Substitutions in an antibody Fv directed at a bacterial DNA polymerase beta-like region

An arginine on a helix of the target, a bacterial DNA polymerase beta-like region, lay where the third CDR loops of both antibody chains met. All structures and outcomes described here were predicted computationally, and none was measured. Numbering is sequential along each chain.

Target sequence: MAEIAASIRNSVDLFLAAVKTSYPLTAAYLYGSYAKGTATPWSDIDLALILRTFLHDPYEDQVSLMRLAARIDDRIEPLPFTEDTFTPNNPLVYEIQRYGIPWHDESLASDKPRKISHV

Starting Fv: VH: EVQLVESGGGLVQPGGSLRLSCVASGLDFDKYLMSWVRQAPGKGLEWVSAISGSGGSTYYSDSVKGRFTISRDSSMNTLYLQMDSLRVEDTAVYFCARELKESKGEFGDPLDQFEYWGQGTLVTVSS VL: QSVVTQPPSVSAAPGQKVTISCSGGSFLLIVGTVSWYQQLPGTAPKLLIYDDNKRPSGIPDRFSGSKSGTSATLDITGLQTGDEADYYCGTEEVIKARAVFGGGTKLTVL

Predicted starting complex, target first:
């Protein structure tokens, strides 16, 4: 986790804390270029958000989450899932499960942290 | 130089309909999110509805969702509020307001910083 | 029951300072920016402060805004009798995509 800049961590921590005020968030995963260590200054911060349920529907909830991201750090690209939709038959979920980094905030119900090194 | 002029208020019975208009001048109308804000007699301000500069995104308070429809006509520089199924609690002065910052027409448009206001039009819903 | 709370009234003498508070829930004012409006009797509201602490052109610097945590304040110094008005704070509930106002504060200049 030392490879992730403090400003990125601060933005993501604030975003997830704000999400929890309205959504039943149980876990979050960093994926994409930041998880793979290939990020540039132009890279999005891709976050998978695992919810117990959608409040409305996946599309409307994603729009609401993107509005929140835009106010905190517009590089954040949130993508909501439920446990039922976070399955490896979705190619993106397969990528997240293989290369994604669980985001650890003590306010989340958490699995044990996974090491960023993966060796 | 920016002017917003509301019209279309009046007396209507519960269950009735009215259409409010707000004619804008002295601004680039299509670049700005526009809102309706109302104030019941002797009460505070209540945001009602907003529409993005392009007209592609609309927003409603829970109190009016499903009953009110906001729209805009770029050729007439006019904002509209169609109010259906009116209730006594809709009685208020209705203000047209322009957002401070230019609308991007996307998720990130702020909804809450009203730089210019009209003088309002009174809607009375009474039997 | 506004999601942002203001005192119903404040008062002070001409020349004095007054502070009007605006309080919200956990992240409301942290995520959303705060604006302040003056409404003189019988008139439309007028924007005093935007983006927490910025003044539009034509607003004197004796009006100032600040925000900390779950609370924001409007300070008015050098009170004048013409400042007697209702004052509203506003913000956005960002996730719900709606604007909200406080209940308003009546300022009396004694």
């Amino acid at each position: 986790m030392a490879e992730i800049a403090a400003s990125i961590r601060n933005s993501v921590d604030l975003f997830l804390a704000a999400v929890k005020t309205s959504y039943p968030l149980t876990a979050a995963y960093l994926y994409g270029s930041y998880a793979k260590g290939t990020a540039t200054p132009w890279s999005d911060i891709d976050l998978a958000l695992i919810l117990r349920t959608f409040l409305h529907d996946p599309y409307e909830d994603q729009v609401s989450l993107m509005r929140l991201a835009a106010r905190i750090d517009d590089r954040i690209e949130p993508l909501p899932f439920t446990e039922d939709t976070f399955t490896p038959n979705n190619p993106l979920v397969y990528e997240i499960q293989r290369y994604g980094i669980p985001w650890h905030d003590e306010s989340l119900a958490s699995d044990k942290p996974r090491k960023i090194s993966h060796v | 130089e920016v002017q917003l002029v509301e019209s279309g208020g009046g007396l209507v019975q519960p269950g009735g309909s009215l259409r409010l208009s707000c004619v804008a001048s002295g601004l680039d109308f299509d670049k700005y999110l526009m809102s309706w804000v109302r104030q019941a007699p002797g009460k505070g301000l209540e945001w009602v509805s907003a529409i993005s500069g392009s007209g592609g995104s609309t927003y409603y308070s829970d109190s009016v969702k499903g009953r009110f429809t906001i729209s805009r006509d770029s050729s007439m520089n006019t904002l509209y509020l169609q109010m259906d199924s009116l209730r006594v609690e809709d009685t208020a002065v209705y203000f047209c307001a322009r957002e401070l910052k230019e609308s991007k027409g996307e998720f990130g448009d702020p909804l809450d910083q009203f730089e210019y206001w009209g003088q309002g039009t009174l809607v009375t819903v009474s039997s | 029951q506004s999601v942002v709370t203001q005192p119903p009234s404040v008062s002070a003498a001409p020349g004095q300072k007054v502070t009007i508070s605006c309080s919200g829930g956990s992240f409301l004012l942290i995520v959303g920016t705060v604006s302040w409006y003056q409404q003189l009797p019988g008139t439309a509201p007028k924007l005093l402060i935007y983006d927490d602490n910025k003044r539009p052109s034509g607003i004197p610097d004796r009006f100032s805004g600040s925000k900390s945590g779950t609370s924001a304040t409007l300070d008015i110094t050098g009170l004048q009798t013409g400042d007697e008005a209702d004052y509203y704070c506003g913000t956005e509930e960002v996730i719900k995509a709606r604007a909200v106002f406080g209940g308003g504060t009546k300022l009396t200049v004694l």

That arginine, target R67, and its neighbour R71 formed salt bridges with light-chain E92 and backbone hydrogen bonds with heavy-chain D109, while light-chain V94 lay against both. Light-chain F27 covered target L14, A17, A18 and T21. This Fv was the first working design, and each trial was compared with the working design of the time.

In trial 1, S to R at heavy-chain position 57 left predicted binding about the same. The CDR-H2 serine had no stable contact, whereas arginine formed a salt bridge with target E60 and rested on V63. The added contacts brought no evident benefit, and the substitution was not kept.

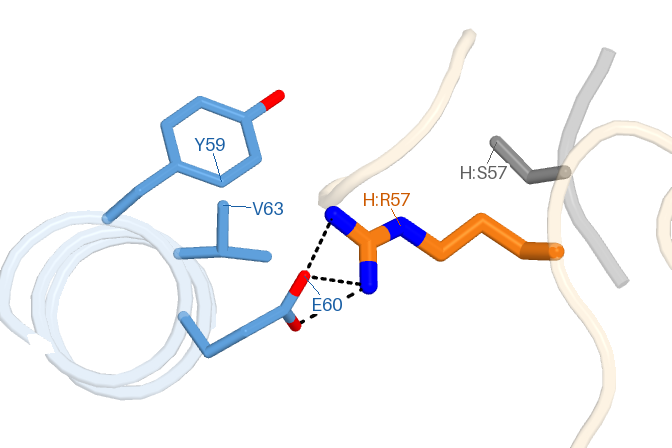
S to R at heavy-chain position 57, with the old side chain gray, the new one orange, and target Y59, E60 and V63 blue. Here and below, any dashes link polar atoms that lie close in one sampled model; the description keeps to bonds found in a majority of the models.

In trial 2, F to L at heavy-chain position 107 pushed modelled binding neither up nor down. The smaller CDR-H3 residue lost target V63 but retained M66, R67 and the backbone hydrogen bond to R67, suggesting that the ring was dispensable. The working design was unchanged.

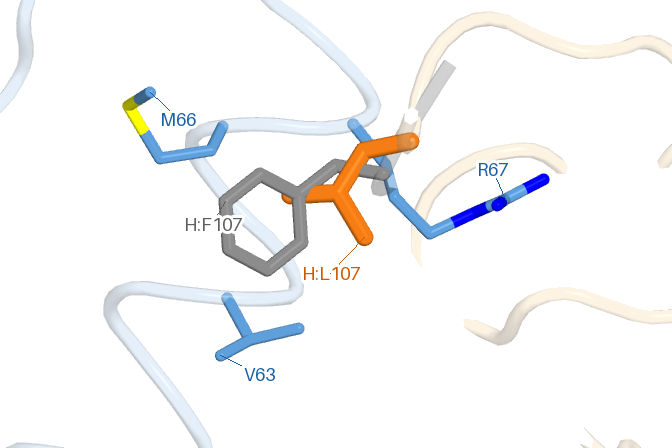
F to L at heavy-chain position 107, beside target V63, M66 and R67.

When trial 3 applied P to T at heavy-chain position 110, V to F at light-chain position 94 and I to D at light-chain position 95, predicted binding went down. In CDR-L3, position 94 lost target R67 and L68, and position 95 moved from target Y23, S64 and L68 to S22, L55 and H56. Disrupted nonpolar packing was a plausible cause, though no substitution was isolated. All were discarded.

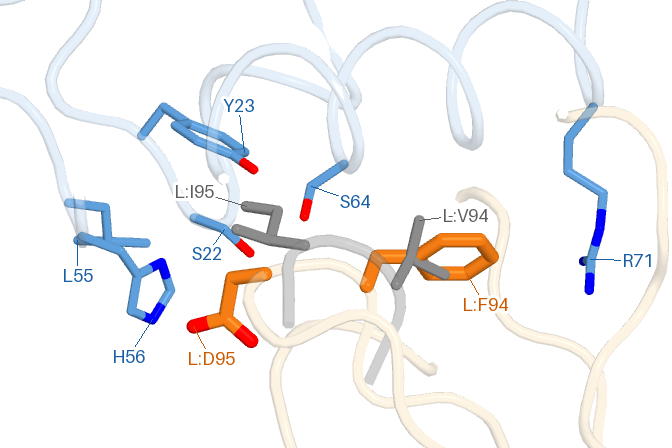
Light-chain V to F at position 94 and I to D at position 95, near target S22, Y23, L55, H56, S64 and R71, with the old binder overlaid on the new pose.

In trial 4, the binder took on P to F at heavy-chain position 110 and A to G at light-chain position 97, with little change in computed binding. Phenylalanine settled against target R71, which proline had only grazed, while glycine gave up target R67 and two backbone hydrogen bonds to R67 disappeared. Gains and losses may have cancelled, and neither substitution was retained.

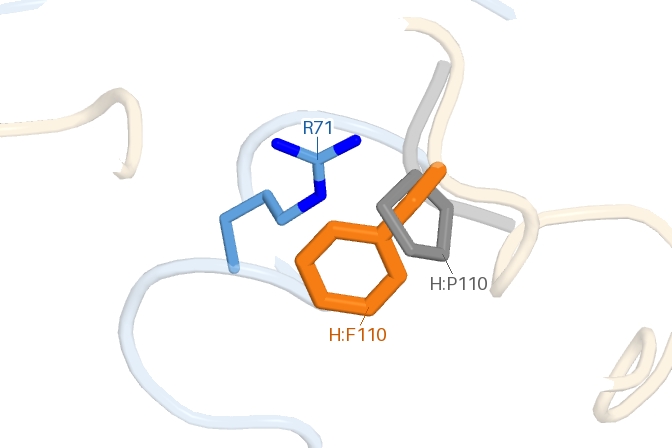
P to F at heavy-chain position 110, beside target R71.

Trial 5 combined heavy-chain S to K at position 54, S to R at position 57 and G to Y at position 108, and improved predicted binding. Lysine made no lasting contact, arginine paired with target E60, and tyrosine lay against target A70, which glycine had scarcely reached. Light-chain I30 also gained target L14. The arginine alone had been neutral, but credit could not be apportioned further. All three entered the working design.

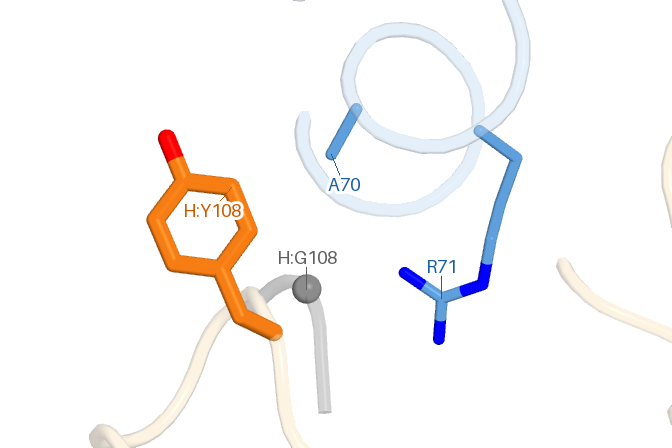
G to Y at heavy-chain position 108, beside target A70 and R71.

In trial 6, L to A at heavy-chain position 33 pushed predicted binding downward. Neither CDR-H1 residue held a target contact, although light-chain I30 lost target L14. The leucine, which was kept, may have supported the neighbouring loops.

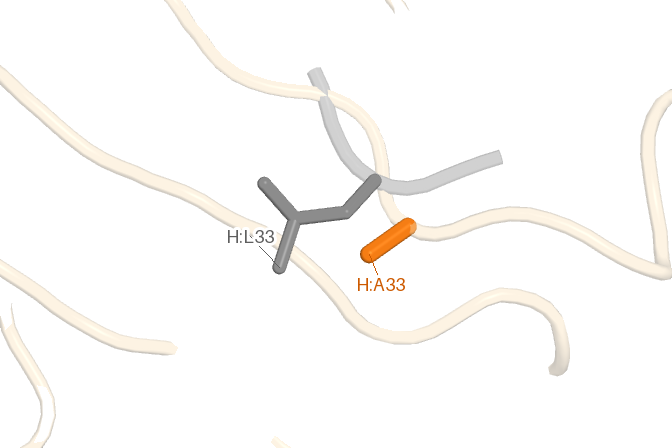
L to A at heavy-chain position 33, with no target residue near enough to draw.

When trial 7 applied E to L at heavy-chain position 106 and V to R at light-chain position 94, expected binding fell sharply. The glutamate had only brushed target V63 and R67, whereas the valine had nestled among R67, L68 and R71. Repulsion between arginines was possible, but the variant could not be placed reliably and was dropped.

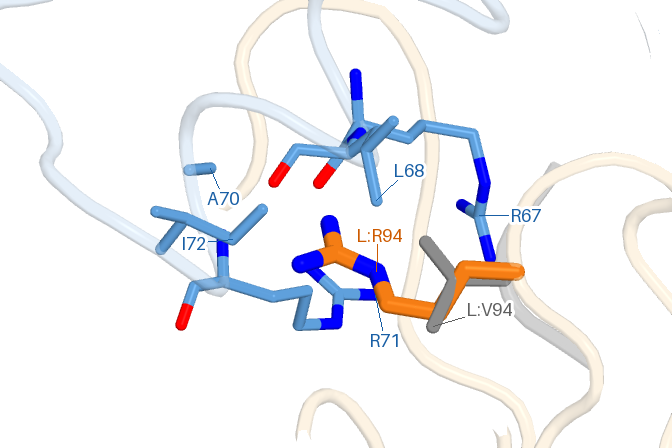
V to R at light-chain position 94, overlaid on the earlier pose near target R67, L68 and R71.

In trial 8, the binder took on A to E at light-chain position 97, and the result was a predicted loss of binding. Glutamate kept alanine's contact with target R67 and added a salt bridge, but approached the like-charged target E60, and light-chain I95 lost its backbone hydrogen bond to target S64. These costs apparently outweighed the ion pair, so alanine stayed.

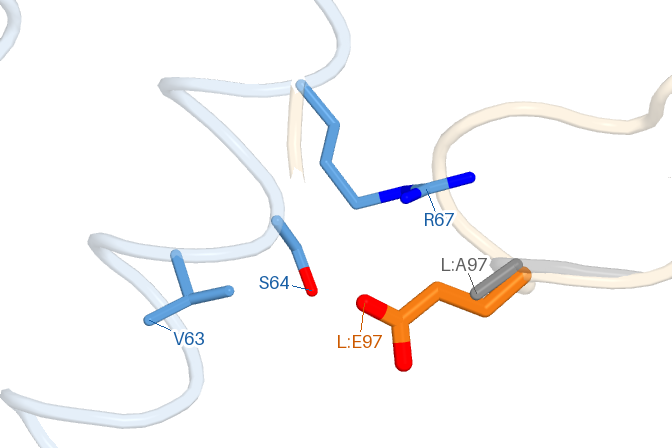
A to E at light-chain position 97, beside target V63, S64 and R67.

Trial 9 combined D to E at heavy-chain position 109, F to M at light-chain position 27 and V to K at light-chain position 94, and greatly impaired modelled binding. The original residues had respectively hydrogen-bonded to target R67, covered the patch around A18 and lain between R67 and R71. No trustworthy pose emerged to separate the effects, and the set was rejected.

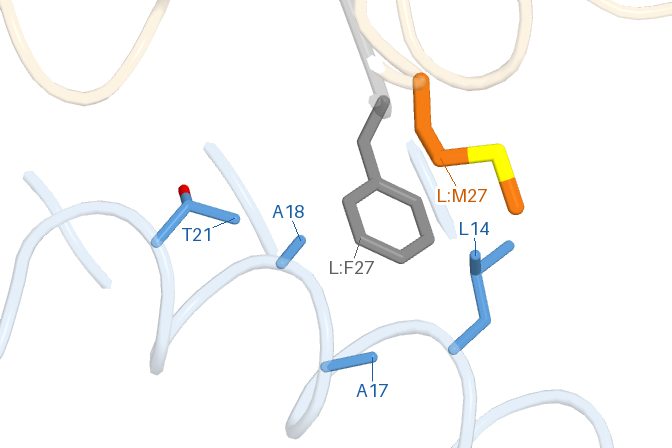
F to M at light-chain position 27, overlaid on the earlier pose near target L14, A17, A18 and T21.

In trial 10, V to D at light-chain position 94 pushed predicted binding steeply downward. Aspartate might have complemented target R67 and R71, yet the variant had no dependable pose. Variants with either charge here had now fared badly, suggesting that target L68 and the aliphatic stems of the arginines preferred a nonpolar partner. Valine was retained.

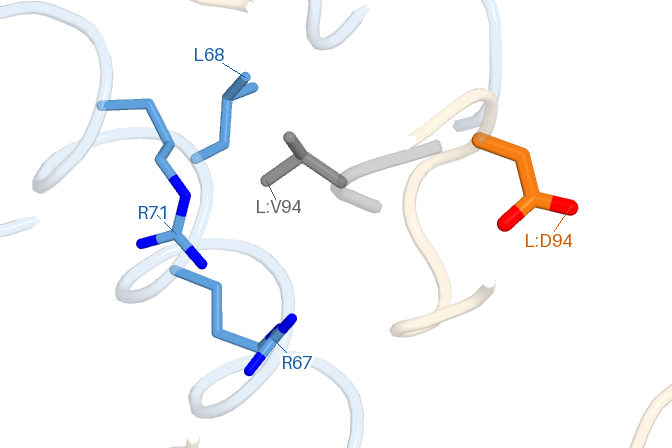
V to D at light-chain position 94, overlaid on the earlier pose near target R67, L68 and R71.

When trial 11 applied R to K at heavy-chain position 57, F to L at light-chain position 27 and V to A at light-chain position 31, computed binding stayed roughly flat. The salt bridge to target E60 vanished, leucine held only target A18, and alanine loosened from target L68, while light-chain I95 gained packing against target S64. The lost contacts seemed expendable, but the working design stood.

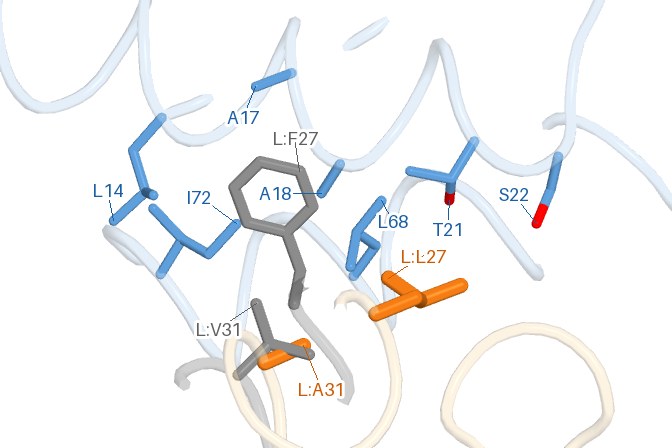
Light-chain F to L at position 27 and V to A at position 31, near target L14, A18, T21 and L68.

In trial 12, the binder took on heavy-chain Y to K at position 59 and F to M at position 107, with a large loss of predicted binding. Position 59 exchanged a glancing contact with target R67 for one with E60. Methionine kept target V63, lost M66 and gained a backbone hydrogen bond to R67. These modest shifts did not explain the drop, and both substitutions were discarded.

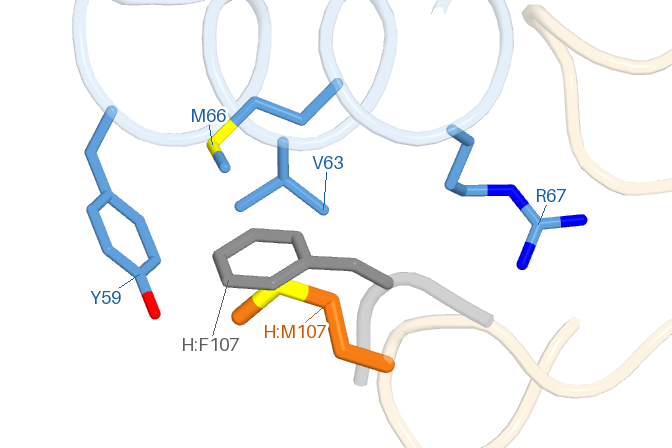
F to M at heavy-chain position 107, beside target Y59, V63, M66 and R67.

Trial 13 combined light-chain I to E at position 30 and I to L at position 95, and improved modelled binding. Position 30 released target L14. Leucine kept target Y23 and L68, gave up S22 and added packing against S64 and L65. Its different branching may have fitted this largely nonpolar surface better, although the two effects were not separated. Both were carried forward.

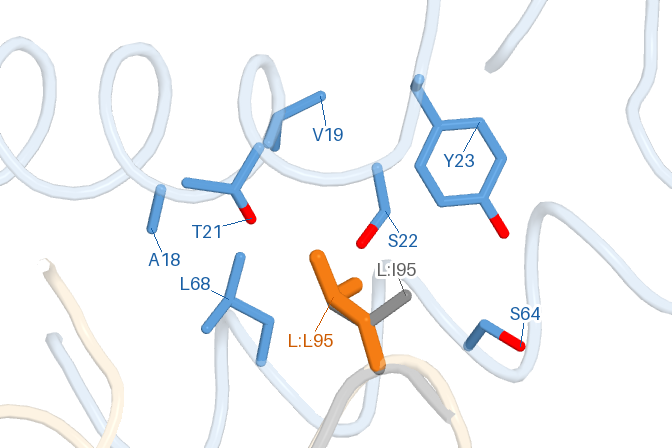
I to L at light-chain position 95, near target S22, Y23, S64 and L68.

In trial 14, F to L at heavy-chain position 107 pushed predicted binding upward. Phenylalanine had rested on target V63 and M66, whereas leucine only skimmed Y59, V63 and R67. Heavy-chain Y108 shifted from target A70 onto V63 and R67. Making room for this tyrosine, absent in trial 2, might explain why a once neutral substitution now helped. Leucine joined the working design.

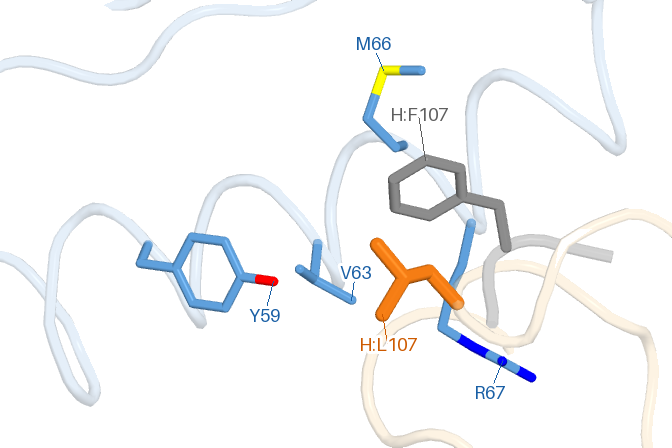
F to L at heavy-chain position 107, beside target Y59, V63, M66 and R67.

When trial 15 applied S to D at heavy-chain position 103, expected binding went down. Neither residue engaged the target steadily, but heavy-chain R57 lost target E60, and heavy-chain Y108 slid from target V63 and R67 back to A70. The added charge may have rearranged CDR-H3, and serine was kept.

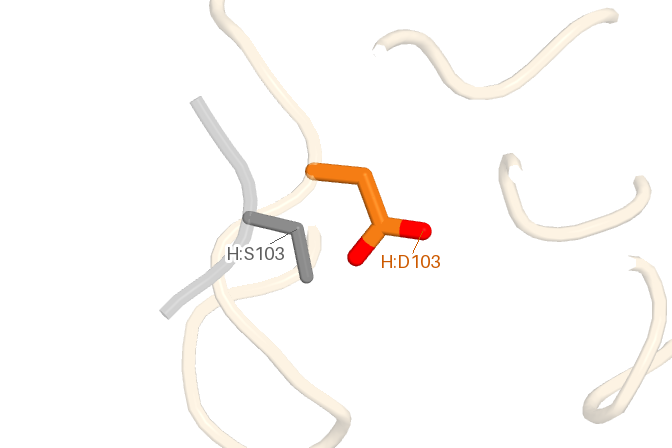
S to D at heavy-chain position 103, with no target residue near enough to draw.

In trial 16, the binder took on P to F at heavy-chain position 110 and L to I at light-chain position 95, and predicted binding weakened. Phenylalanine again met target R71, but isoleucine lost packing against target V19, S64 and L65. This agreed with a preference for leucine without isolating it, and neither substitution was adopted.

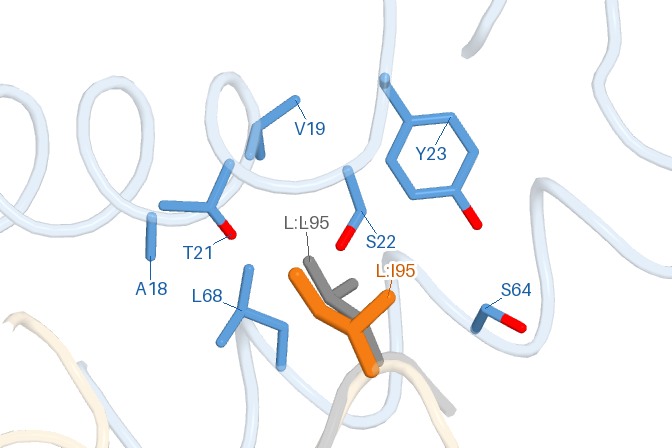
L to I at light-chain position 95, near target V19, S22, Y23, S64 and L68.

In trial 17, Y to V at heavy-chain position 108 improved computed binding. Valine kept target M66, R67 and the backbone hydrogen bond to R71, and exchanged V63 for A70. A compact, branched side chain may have sat more snugly against the helix, and it was retained.

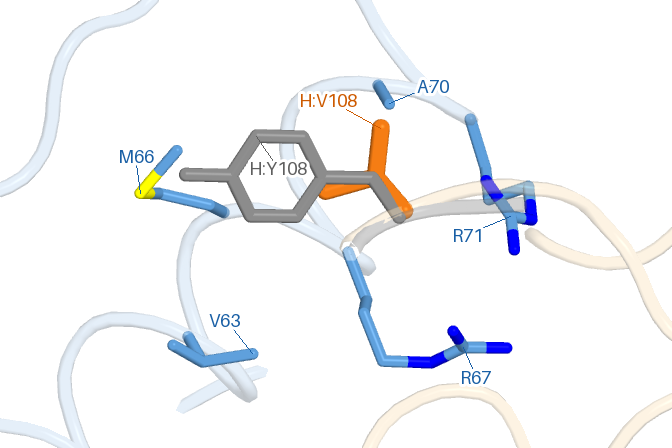
Y to V at heavy-chain position 108, beside target V63, M66, R67, A70 and R71.

This design was the best overall and was predicted to bind far better than the starting Fv. It carried heavy-chain K54, R57, L107 and V108, and light-chain E30 and L95.

Final Fv: VH: EVQLVESGGGLVQPGGSLRLSCVASGLDFDKYLMSWVRQAPGKGLEWVSAISGKGGRTYYSDSVKGRFTISRDSSMNTLYLQMDSLRVEDTAVYFCARELKESKGELVDPLDQFEYWGQGTLVTVSS VL: QSVVTQPPSVSAAPGQKVTISCSGGSFLLEVGTVSWYQQLPGTAPKLLIYDDNKRPSGIPDRFSGSKSGTSATLDITGLQTGDEADYYCGTEEVLKARAVFGGGTKLTVL

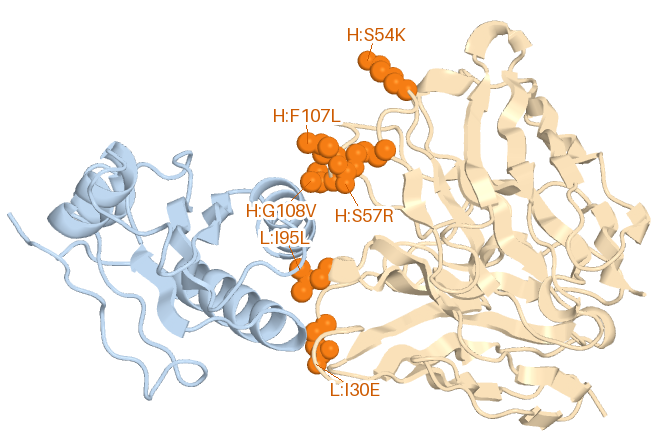
The final complex, with the target pale blue, the binder pale orange and side chains differing from the start as orange spheres.

Overall, the predictions favored a binder that surrounded target R67 and R71, with salt bridges from light-chain E92 and backbone hydrogen bonds from heavy-chain positions 107 to 109, although E92 was never varied. Around these they favored aliphatic side chains: valine at light-chain position 94, leucine at light-chain position 95 against target Y23, L65 and L68, and leucine followed by valine at heavy-chain positions 107 and 108. The CDR-L1 contacts and the salt bridge to target E60 appeared more tolerant of change.

The predictions disfavored variants with a charge at light-chain position 94 or an acid at light-chain positions 95 and 97, despite the nearby target arginines. They also favored keeping heavy-chain L33 and S103, neither of which held a steady contact with the target.